The target is phosphoenolpyruvate--glycerone phosphotransferase from Bacilli: MSDLGIVIVSHSKGIASGIGDLLAEVAKDVAITSVGGHEDGGIGTSFDQVQMVVDQNPKSHLLAFFDLGSARMNLEMVADFTDKELSIMQVPIVEGAYTAAALIQAGVDKEAILQQLSELEIKK

The starting binder is a nanobody (VHH): EVQLVESGGGLVQPGRSLTLSCAASGFTSPPEMMGWYRQAPGKQRELVAAIQGSSPRYADSVKGRFTISRDNAKNSIYLQMNSLRPEDTALYYCAADAGFEPDLYWGQGTQVTVSS

The two are predicted to dock like this:
């Protein structure tokens, strides 16, 4: 198995879990962790929850997908604290995460995956 | 139009202090999250400190020396930088989330140079 895992961070608990369910259909052997929403149940992101799902992912090289700006800031702060390699992807959250999951499941190497994801890059 | 304007940079000797300010304008509601990034010559921009609501977080390299604070009445954040070191030399940028938009807003930066 590749040493790559996927982390999904959304401002919404429902969006994060829904993307996780979608990815599980095509990537049963891929390590996927997701989190969404503020700790109190509202819309937003939480540093502690993002740190938790990064730490809980068993892989050492993580591709992180996010929806909105505060998720990016939390991911960047967590990247400073973790000893894992965390690549924060500037791509559409659903299409990007799906593409990465399918390619990891198919055994594609990291450089080729990043090259394909680069074709999805958007200004976020 | 949203604007972030940094000030307070300068040339200081090692061990001294500076306070950076960032004034935000043009937001329809206060940003939930704001932060300070820095970029040294030849390096990638890195997050130094962020504040979400009233909860600050710091990169390990500055923890204990830098303090981020926020004044919602003035739509401003500050970075108190104590015990400055030459490796803190960088262009310091203010950043804010844009509500429910995918990109961050950025200031133009203020230079901090720590040198004898």
């Amino acid at each position: 198995m590749s040493d790559l895992g996927i982390v999904i961070v959304s401002h919404s608990k429902g969006i994060a879990s829904g993307i996780g369910d979608l990815l599980a259909e095509v990537a049963k052997d891929v390590a996927i962790t997701s989190v969404g929403g503020h700790e109190d149940g509202g819309i937003g992101t939480s540093f502690d929850q993002v740190q938790m799902v990064v730490d809980q992912n068993p892989k050492s090289h993580l591709l992180a997908f996010f929806d909105l700006g505060s998720a990016r800031m939390n991911l960047e702060m967590v990247a400073d604290f973790t000893d894992k390699e965390l690549s924060i992807m500037q791509v559409p959250i659903v299409e990007g995460a799906y593409t990465a999951a399918a390619l990891i499941q198919a055994g594609v190497d990291k450089e080729a995956i990043l090259q394909q994801l680069s074709e999805l890059e958007i200004k976020k | 139009e949203v604007q972030l304007v940094e000030s307070g940079g300068g040339l200081v000797q090692p061990g001294r202090s500076l306070t950076l300010s960032c004034a935000a304008s043009g937001f329809t509601s206060p940003p939930e999250m704001m932060g300070w990034y820095r970029q040294a010559p030849g390096k990638q921009r890195e997050l130094v400190a962020a504040i979400q609501g009233s909860s600050p977080r710091y990169a390990d390299s500055v923890k204990g020396r830098f303090t981020i604070s926020r004044d919602n009445a003035k739509n401003s954040i500050y970075l108190q930088m104590n015990s400055l070191r030459p490796e803190d030399t960088a262009l310091y940028y203010c950043a804010a989330d844009a509500g429910f938009e995918p990109d961050l807003y950025w200031g133009q930066g203020t230079q901090v140079t720590v040198s004898s």

The site centers on a target helix that presents hydrophobic Met73 and Met77 among polar Ser70 and Asn74 and acidic Glu76 and Asp80. The target's Phe47, Asp48 and Leu68 lie nearby. The nanobody meets this surface with its framework and its binding loops, CDR1, CDR2 and CDR3. Numbering is sequential along each chain, not by an antibody scheme.

All structures and binding effects here, however believable, are computed rather than measured. Each design mutates the baseline, the best binder so far.

## Design 1: position 59

Lysine in place of Ala59, in CDR2, ranks higher and becomes the baseline. Alanine only grazes the target, whereas lysine lies against target Asp80 and forms a salt bridge. That charge pairing probably outweighs the lost contact between binder Lys63 and target Phe81.

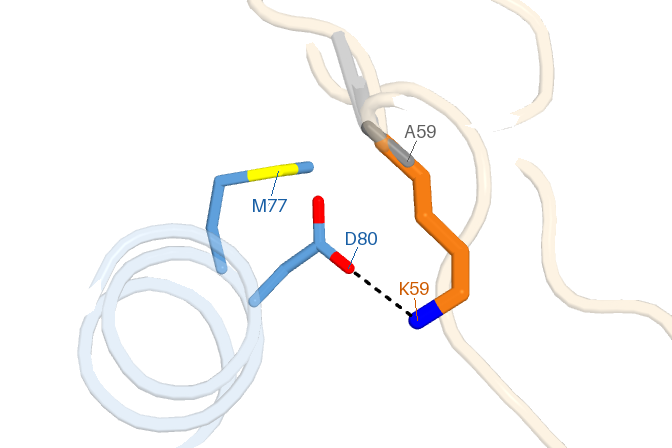
Lysine (orange) in place of Ala59 (gray), with target Met77 and Asp80 (blue). The close-ups each come from a single predicted structure, whose polar contacts are dashed; the text counts only contacts that most of the models share.

## Design 2: position 35

With isoleucine in place of Gly35, in CDR1, computed binding goes down sharply. Glycine sits just within reach of target Met73, so a branched side chain may not fit, but the mutant yields no reliable structure to check. Glycine stays.

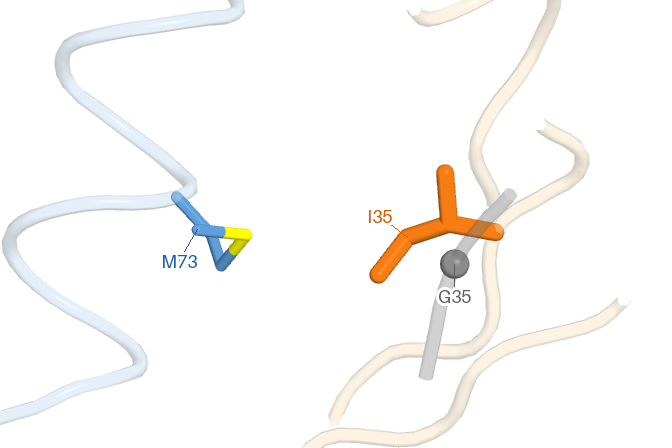
Isoleucine in place of Gly35, with target Met73.

## Design 3: positions 57 and 97

Glycine in place of Arg57 (CDR2) and leucine in place of Asp97 (CDR3) are strongly disfavored by the calculation. In the baseline, arginine rests on target Phe47 and Met77 and pairs with Asp48, while aspartate hydrogen-bonds to target Ser70. Neither replacement offers that chemistry, but the mutant cannot be placed confidently, and either could be responsible.

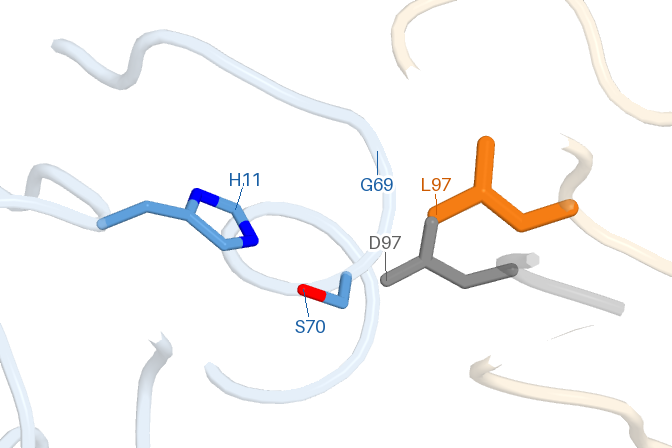
Leucine in place of Asp97, with target His11, Gly69 and Ser70.

## Design 4: position 50

Tyrosine in place of Ala50, in CDR2, ranks higher and is kept. Where alanine scarcely reaches target Met77, tyrosine covers Met73, Asn74 and Met77 and hydrogen-bonds to Asn74. A ring with a polar tip seems to suit this mixed surface, even though binder Met33 and Lys59 lose some packing.

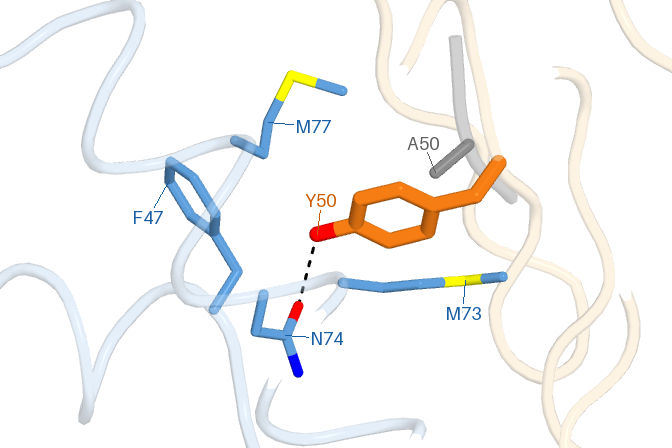
Tyrosine in place of Ala50, with target Met73, Asn74 and Met77.

## Design 5: position 99

Lysine in place of Gly99, in CDR3, leaves computed binding about level and is not kept. Glycine brushes target Leu68, and lysine finds no lasting partner. Binder Asp97 gains hydrogen bonds to target Ser70, without evident benefit.

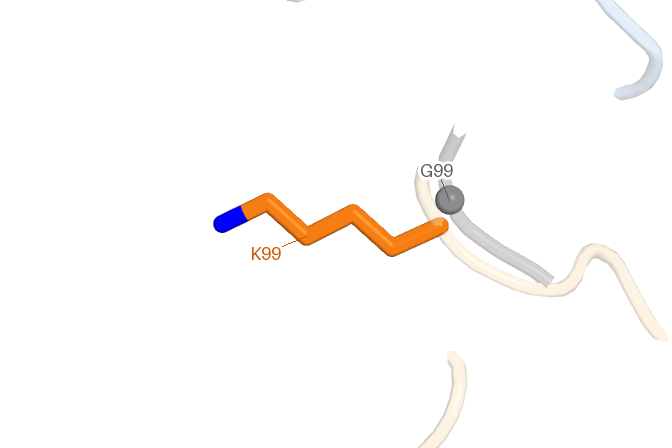
Lysine in place of Gly99, with no target residue near enough to draw.

## Design 6: position 33

Tyrosine in place of Met33, in CDR1, ranks about the same, so methionine stays. Tyrosine preserves packing on target Ser70 and Met73 and adds hydrogen bonds to Asn74 and the Thr45 backbone. However, binder Gln52 loses its bond to that backbone, and Leu47 and Tyr50 lose packing. The gains apparently come at the neighbors' expense.

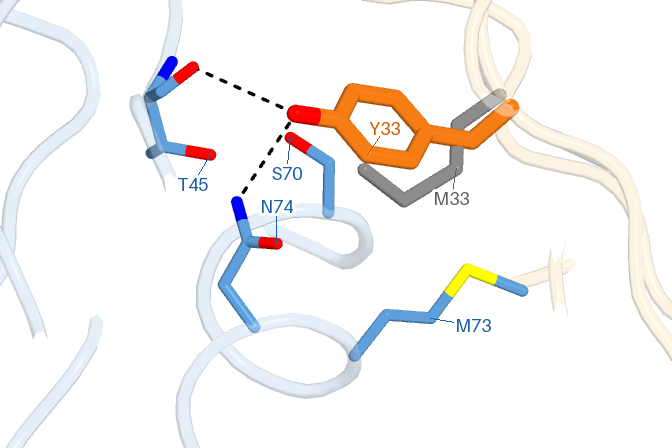
Tyrosine in place of Met33, with target Thr45, Ser70, Met73 and Asn74.

## Design 7: positions 32 and 50

Aspartate in place of Glu32 (CDR1) and valine in place of Tyr50 rank lower. Either acid only skims target His38. Valine retains target Met77 but gives up Met73 and Asn74, and binder Gln52 loses its bond to that asparagine. Losing the ring is the likelier cause, though it is not isolated here.

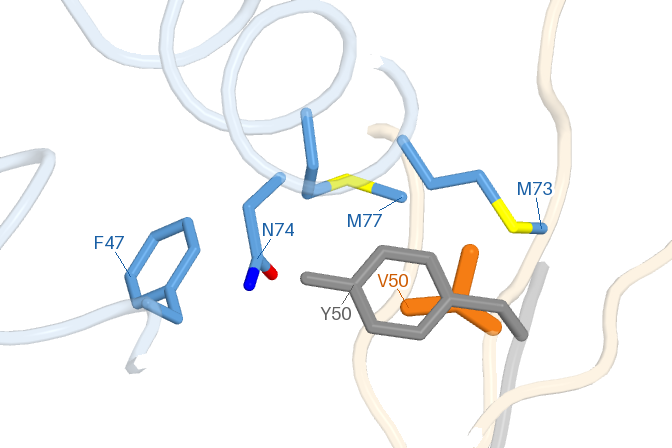
Valine in place of Tyr50, with target Met73, Asn74 and Met77.

## Design 8: position 100

Leucine in place of Phe100, in CDR3, makes little difference to the ranking, and the baseline stands. Phenylalanine contacts target Ile43 and Leu68, leucine only Leu68, suggesting that the Ile43 contact is dispensable.

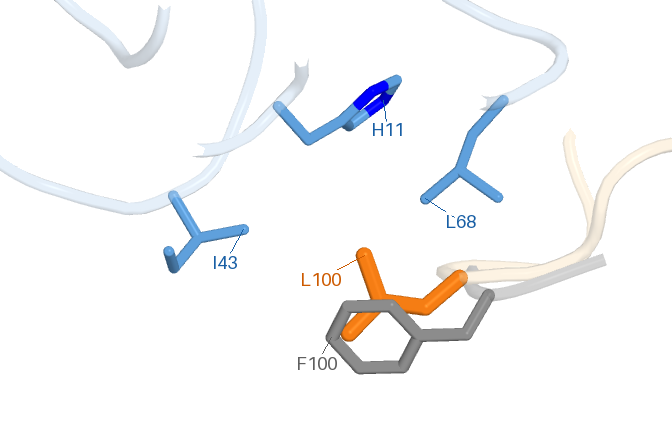
Leucine in place of Phe100, with target His11, Ile43 and Leu68.

## Design 9: positions 55, 57, 58 and 102

This design puts arginine in place of Ser55, glutamine in place of Arg57 and isoleucine in place of Tyr58 in CDR2, plus tyrosine in place of Pro102 in CDR3. Computed binding goes up, and all four carry forward.

The salt bridge to target Asp48 passes to the previously idle position 55, while glutamine maintains packing on target Phe47 and Met77. Position 58 remains peripheral. Tyrosine settles against target Leu68, which proline only grazes, and binder Asp97 gains hydrogen bonds to target Ser70. No single mutation can claim the gain.

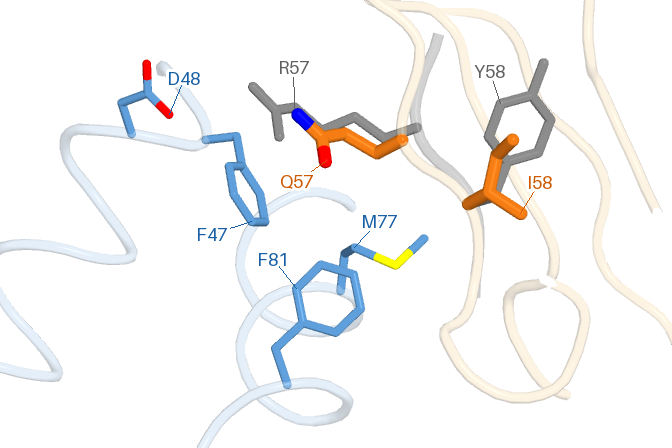
Glutamine and isoleucine in place of Arg57 and Tyr58, with target Phe47, Asp48, Met77 and Phe81.

## Design 10: positions 52 and 102

Glutamate in place of Gln52 (CDR2) and alanine in place of Tyr102 are disfavored by the calculation. Glutamine's hydrogen bonds to target Asn74 and the Thr45 backbone disappear, perhaps because glutamate's side chain lacks a donor. Alanine hardly reaches target Leu68, where tyrosine packs. Either loss could matter.

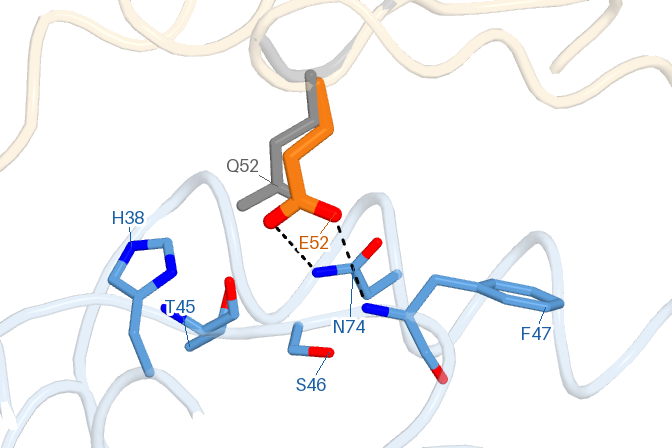
Glutamate in place of Gln52, with target Thr45, Phe47 and Asn74.

## Design 11: position 104

Lysine in place of Leu104, in CDR3, ranks lower. Leucine lies against target Gly69 and Met73. Lysine keeps the latter contact but brings its positive charge near target Arg72, so repulsion is a plausible cause.

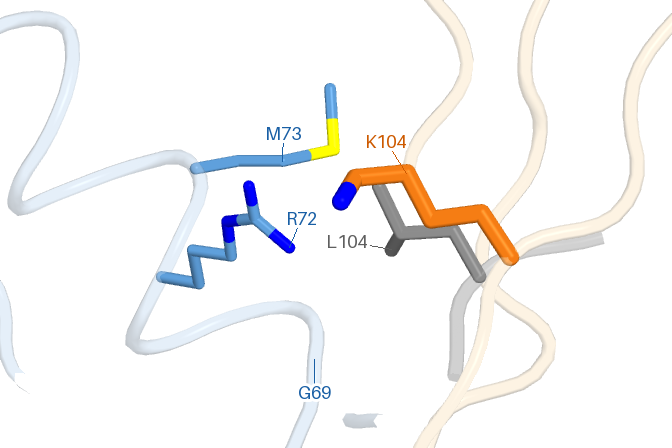
Lysine in place of Leu104, with target Gly69, Arg72 and Met73.

## Design 12: positions 33, 59, 100 and 101

With threonine in place of Met33, histidine in place of Lys59, tryptophan in place of Phe100 and glutamine in place of Glu101 (CDR3), computed binding goes down steeply. Each gives up something on the target: threonine the Met73 packing, histidine the Asp80 salt bridge, tryptophan the Leu68 packing, and glutamine a backbone hydrogen bond with Gly69. Their costs cannot be separated.

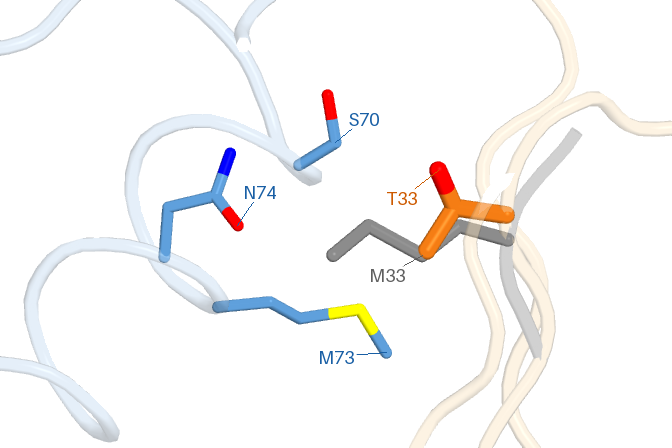
Threonine in place of Met33, with target Ser70, Met73 and Asn74.

## Design 13: positions 97 and 100

Asparagine in place of Asp97 and leucine in place of Phe100 are favored by the calculation and join the baseline. Asparagine trades hydrogen bonds with target Ser70 for packing on Gly69. Leucine exchanges target Ile43 for His11 while holding Leu68, and binder Tyr102 now reaches target Phe66 and Ile122. Leucine alone is neutral in design 8, so the gain may depend on asparagine or on the loop settling around the tyrosine acquired since.

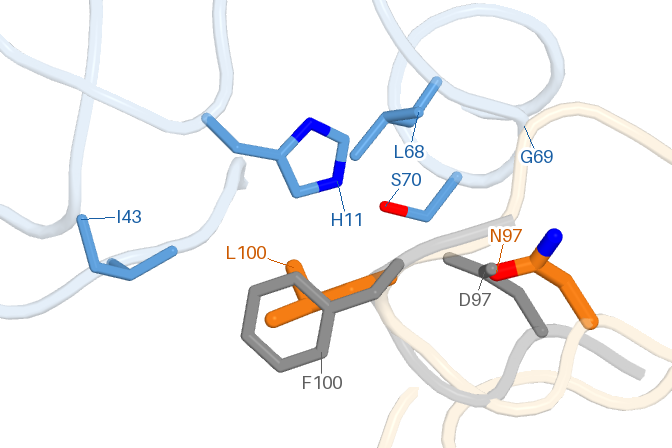
Asparagine and leucine in place of Asp97 and Phe100, with target His11, Leu68, Gly69 and Ser70.

## Design 14: positions 50, 52, 57 and 59

Alanine in place of Tyr50, glutamate in place of Gln52, arginine in place of Gln57 and alanine in place of Lys59 together rank far lower. Arginine adds a salt bridge to target Asp48. That apparently cannot offset losing tyrosine's packing on the helix, the bond to target Thr45 and the bridge to target Asp80.

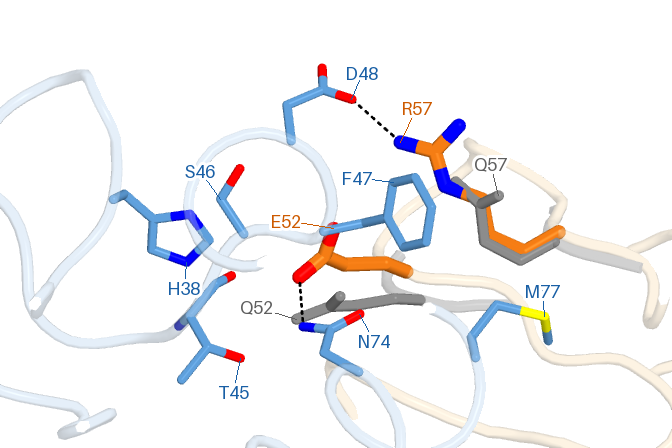
Glutamate and arginine in place of Gln52 and Gln57, with target Thr45, Phe47, Asp48 and Asn74.

## Design 15: position 59

With alanine in place of Lys59 alone, computed binding goes down. Packing and the salt bridge with target Asp80 vanish while other contacts hold, which supports the reading of design 1.

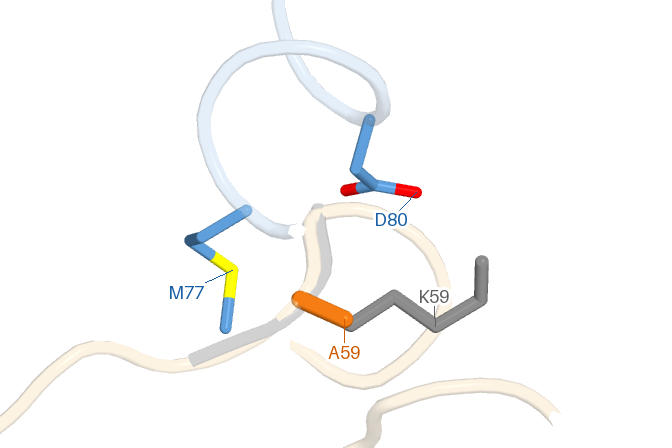
Alanine in place of Lys59, with target Met77 and Asp80.

## Design 16: position 50

Lysine in place of Tyr50 ranks lower. It contacts the same target residues and still hydrogen-bonds to target Asn74, so its own contacts do not explain the result. A rigid ring may fit better than a flexible, charged chain, and binder Tyr102 also loses target Phe66.

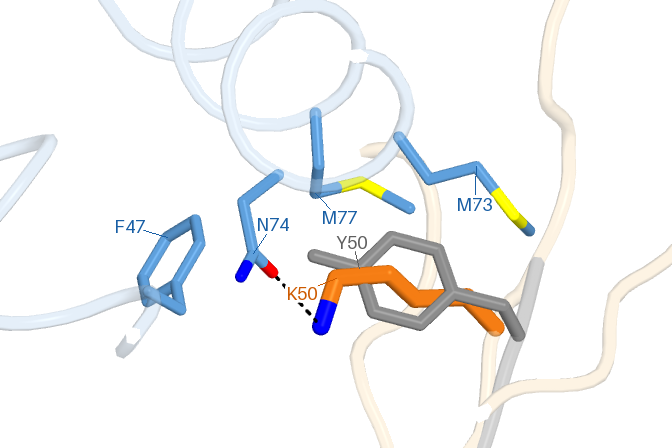
Lysine in place of Tyr50, with target Met73, Asn74 and Met77.

## Design 17: position 55

Valine in place of Arg55 leaves computed binding essentially unchanged, and arginine stays. The salt bridge to target Asp48 goes, and valine finds no stable contact. That bridge seems to contribute little, perhaps because water competes for both charges.

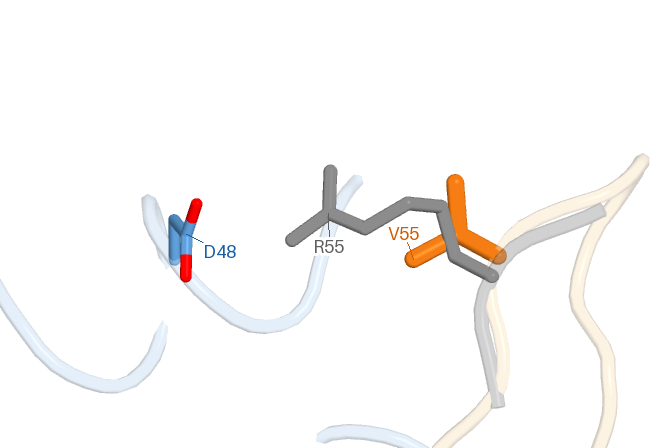
Valine in place of Arg55, with target Asp48.

## Design 18: positions 55 and 100

Lysine in place of Arg55 and isoleucine in place of Leu100 are disfavored by the calculation. Lysine preserves the bridge to target Asp48. Isoleucine loses leucine's packing on target His11 and Leu68, and binder Tyr102 leaves target Phe66 and Ile122. Branching nearer the backbone may unsettle CDR3, though isoleucine is not tested alone.

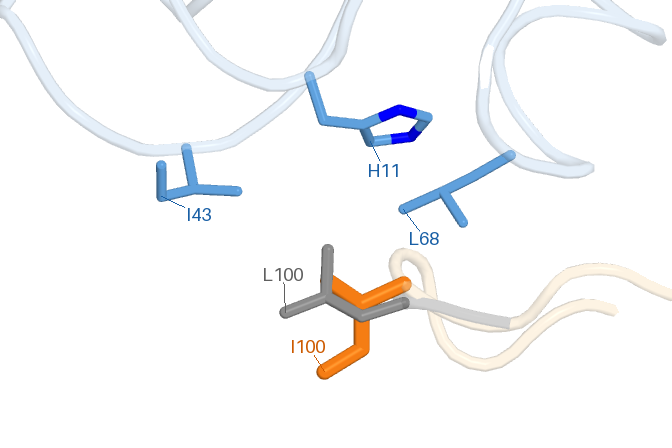
Isoleucine in place of Leu100, with target His11, Ile43 and Leu68.

## Design 19: position 59

Tyrosine in place of Lys59 ranks far lower. The ring lies against target Met77 and Asp80 but cannot form lysine's salt bridge. Binder Tyr102 also loses target Phe66 and Ile122, so the added bulk may shift the nanobody, which could explain a larger penalty than alanine's.

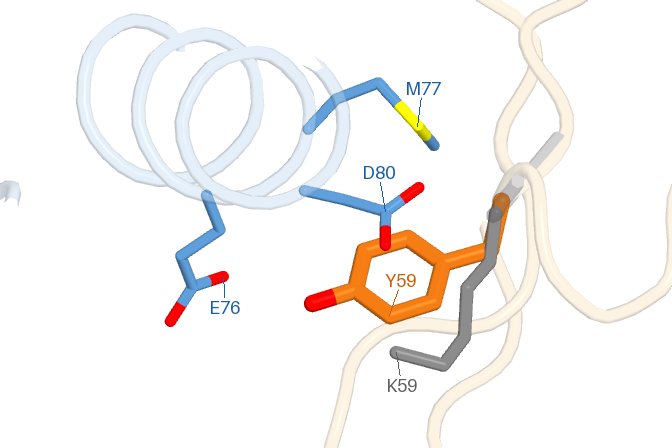
Tyrosine in place of Lys59, with target Glu76, Met77 and Asp80.

## What the predictions favor

Design 13 is the best overall, ranking far higher than the start, with a confidently predicted interface: EVQLVESGGGLVQPGRSLTLSCAASGFTSPPEMMGWYRQAPGKQRELVAYIQGSRPQIKDSVKGRFTISRDNAKNSIYLQMNSLRPEDTALYYCAANAGLEYDLYWGQGTQVTVSS

It carries Tyr50, Arg55, Gln57, Ile58, Lys59, Asn97, Leu100 and Tyr102.

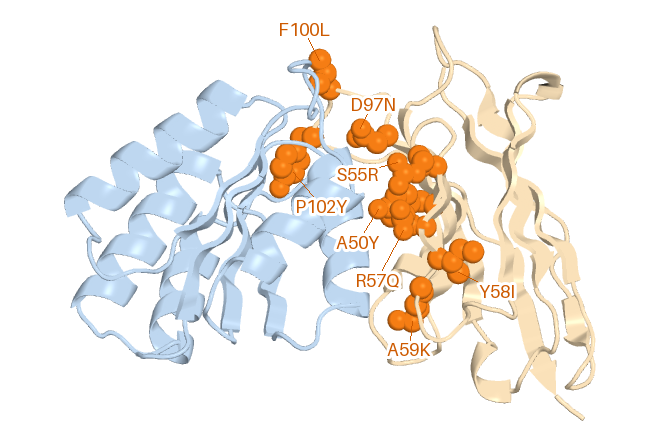
The final complex, with the target pale blue, the binder pale orange and mutated side chains as orange spheres.

The predictions most clearly favor lysine at binder position 59, paired with target Asp80, and tyrosine at 50, spanning target Met73, Asn74 and Met77. Combined mutations suggest keeping glutamine at 52 for target Thr45 and Asn74, and a side chain at 57 long enough to reach target Phe47 and Met77. Framework Tyr37, Leu47 and Asp60 also contact the helix but are untested.

In CDR3, the calculation favors Asn97, Leu100 and Tyr102 as a group around target Leu68 and Gly69, with uncharged Leu104 against target Met73. It disfavors isoleucine's bulk at 35, positive charge at 104, and the tested replacements for Tyr50 and Lys59. Additional contacts do not always raise predicted binding: the salt bridge from 55 appears optional, and tyrosine at 33 largely takes over contacts its neighbors already make.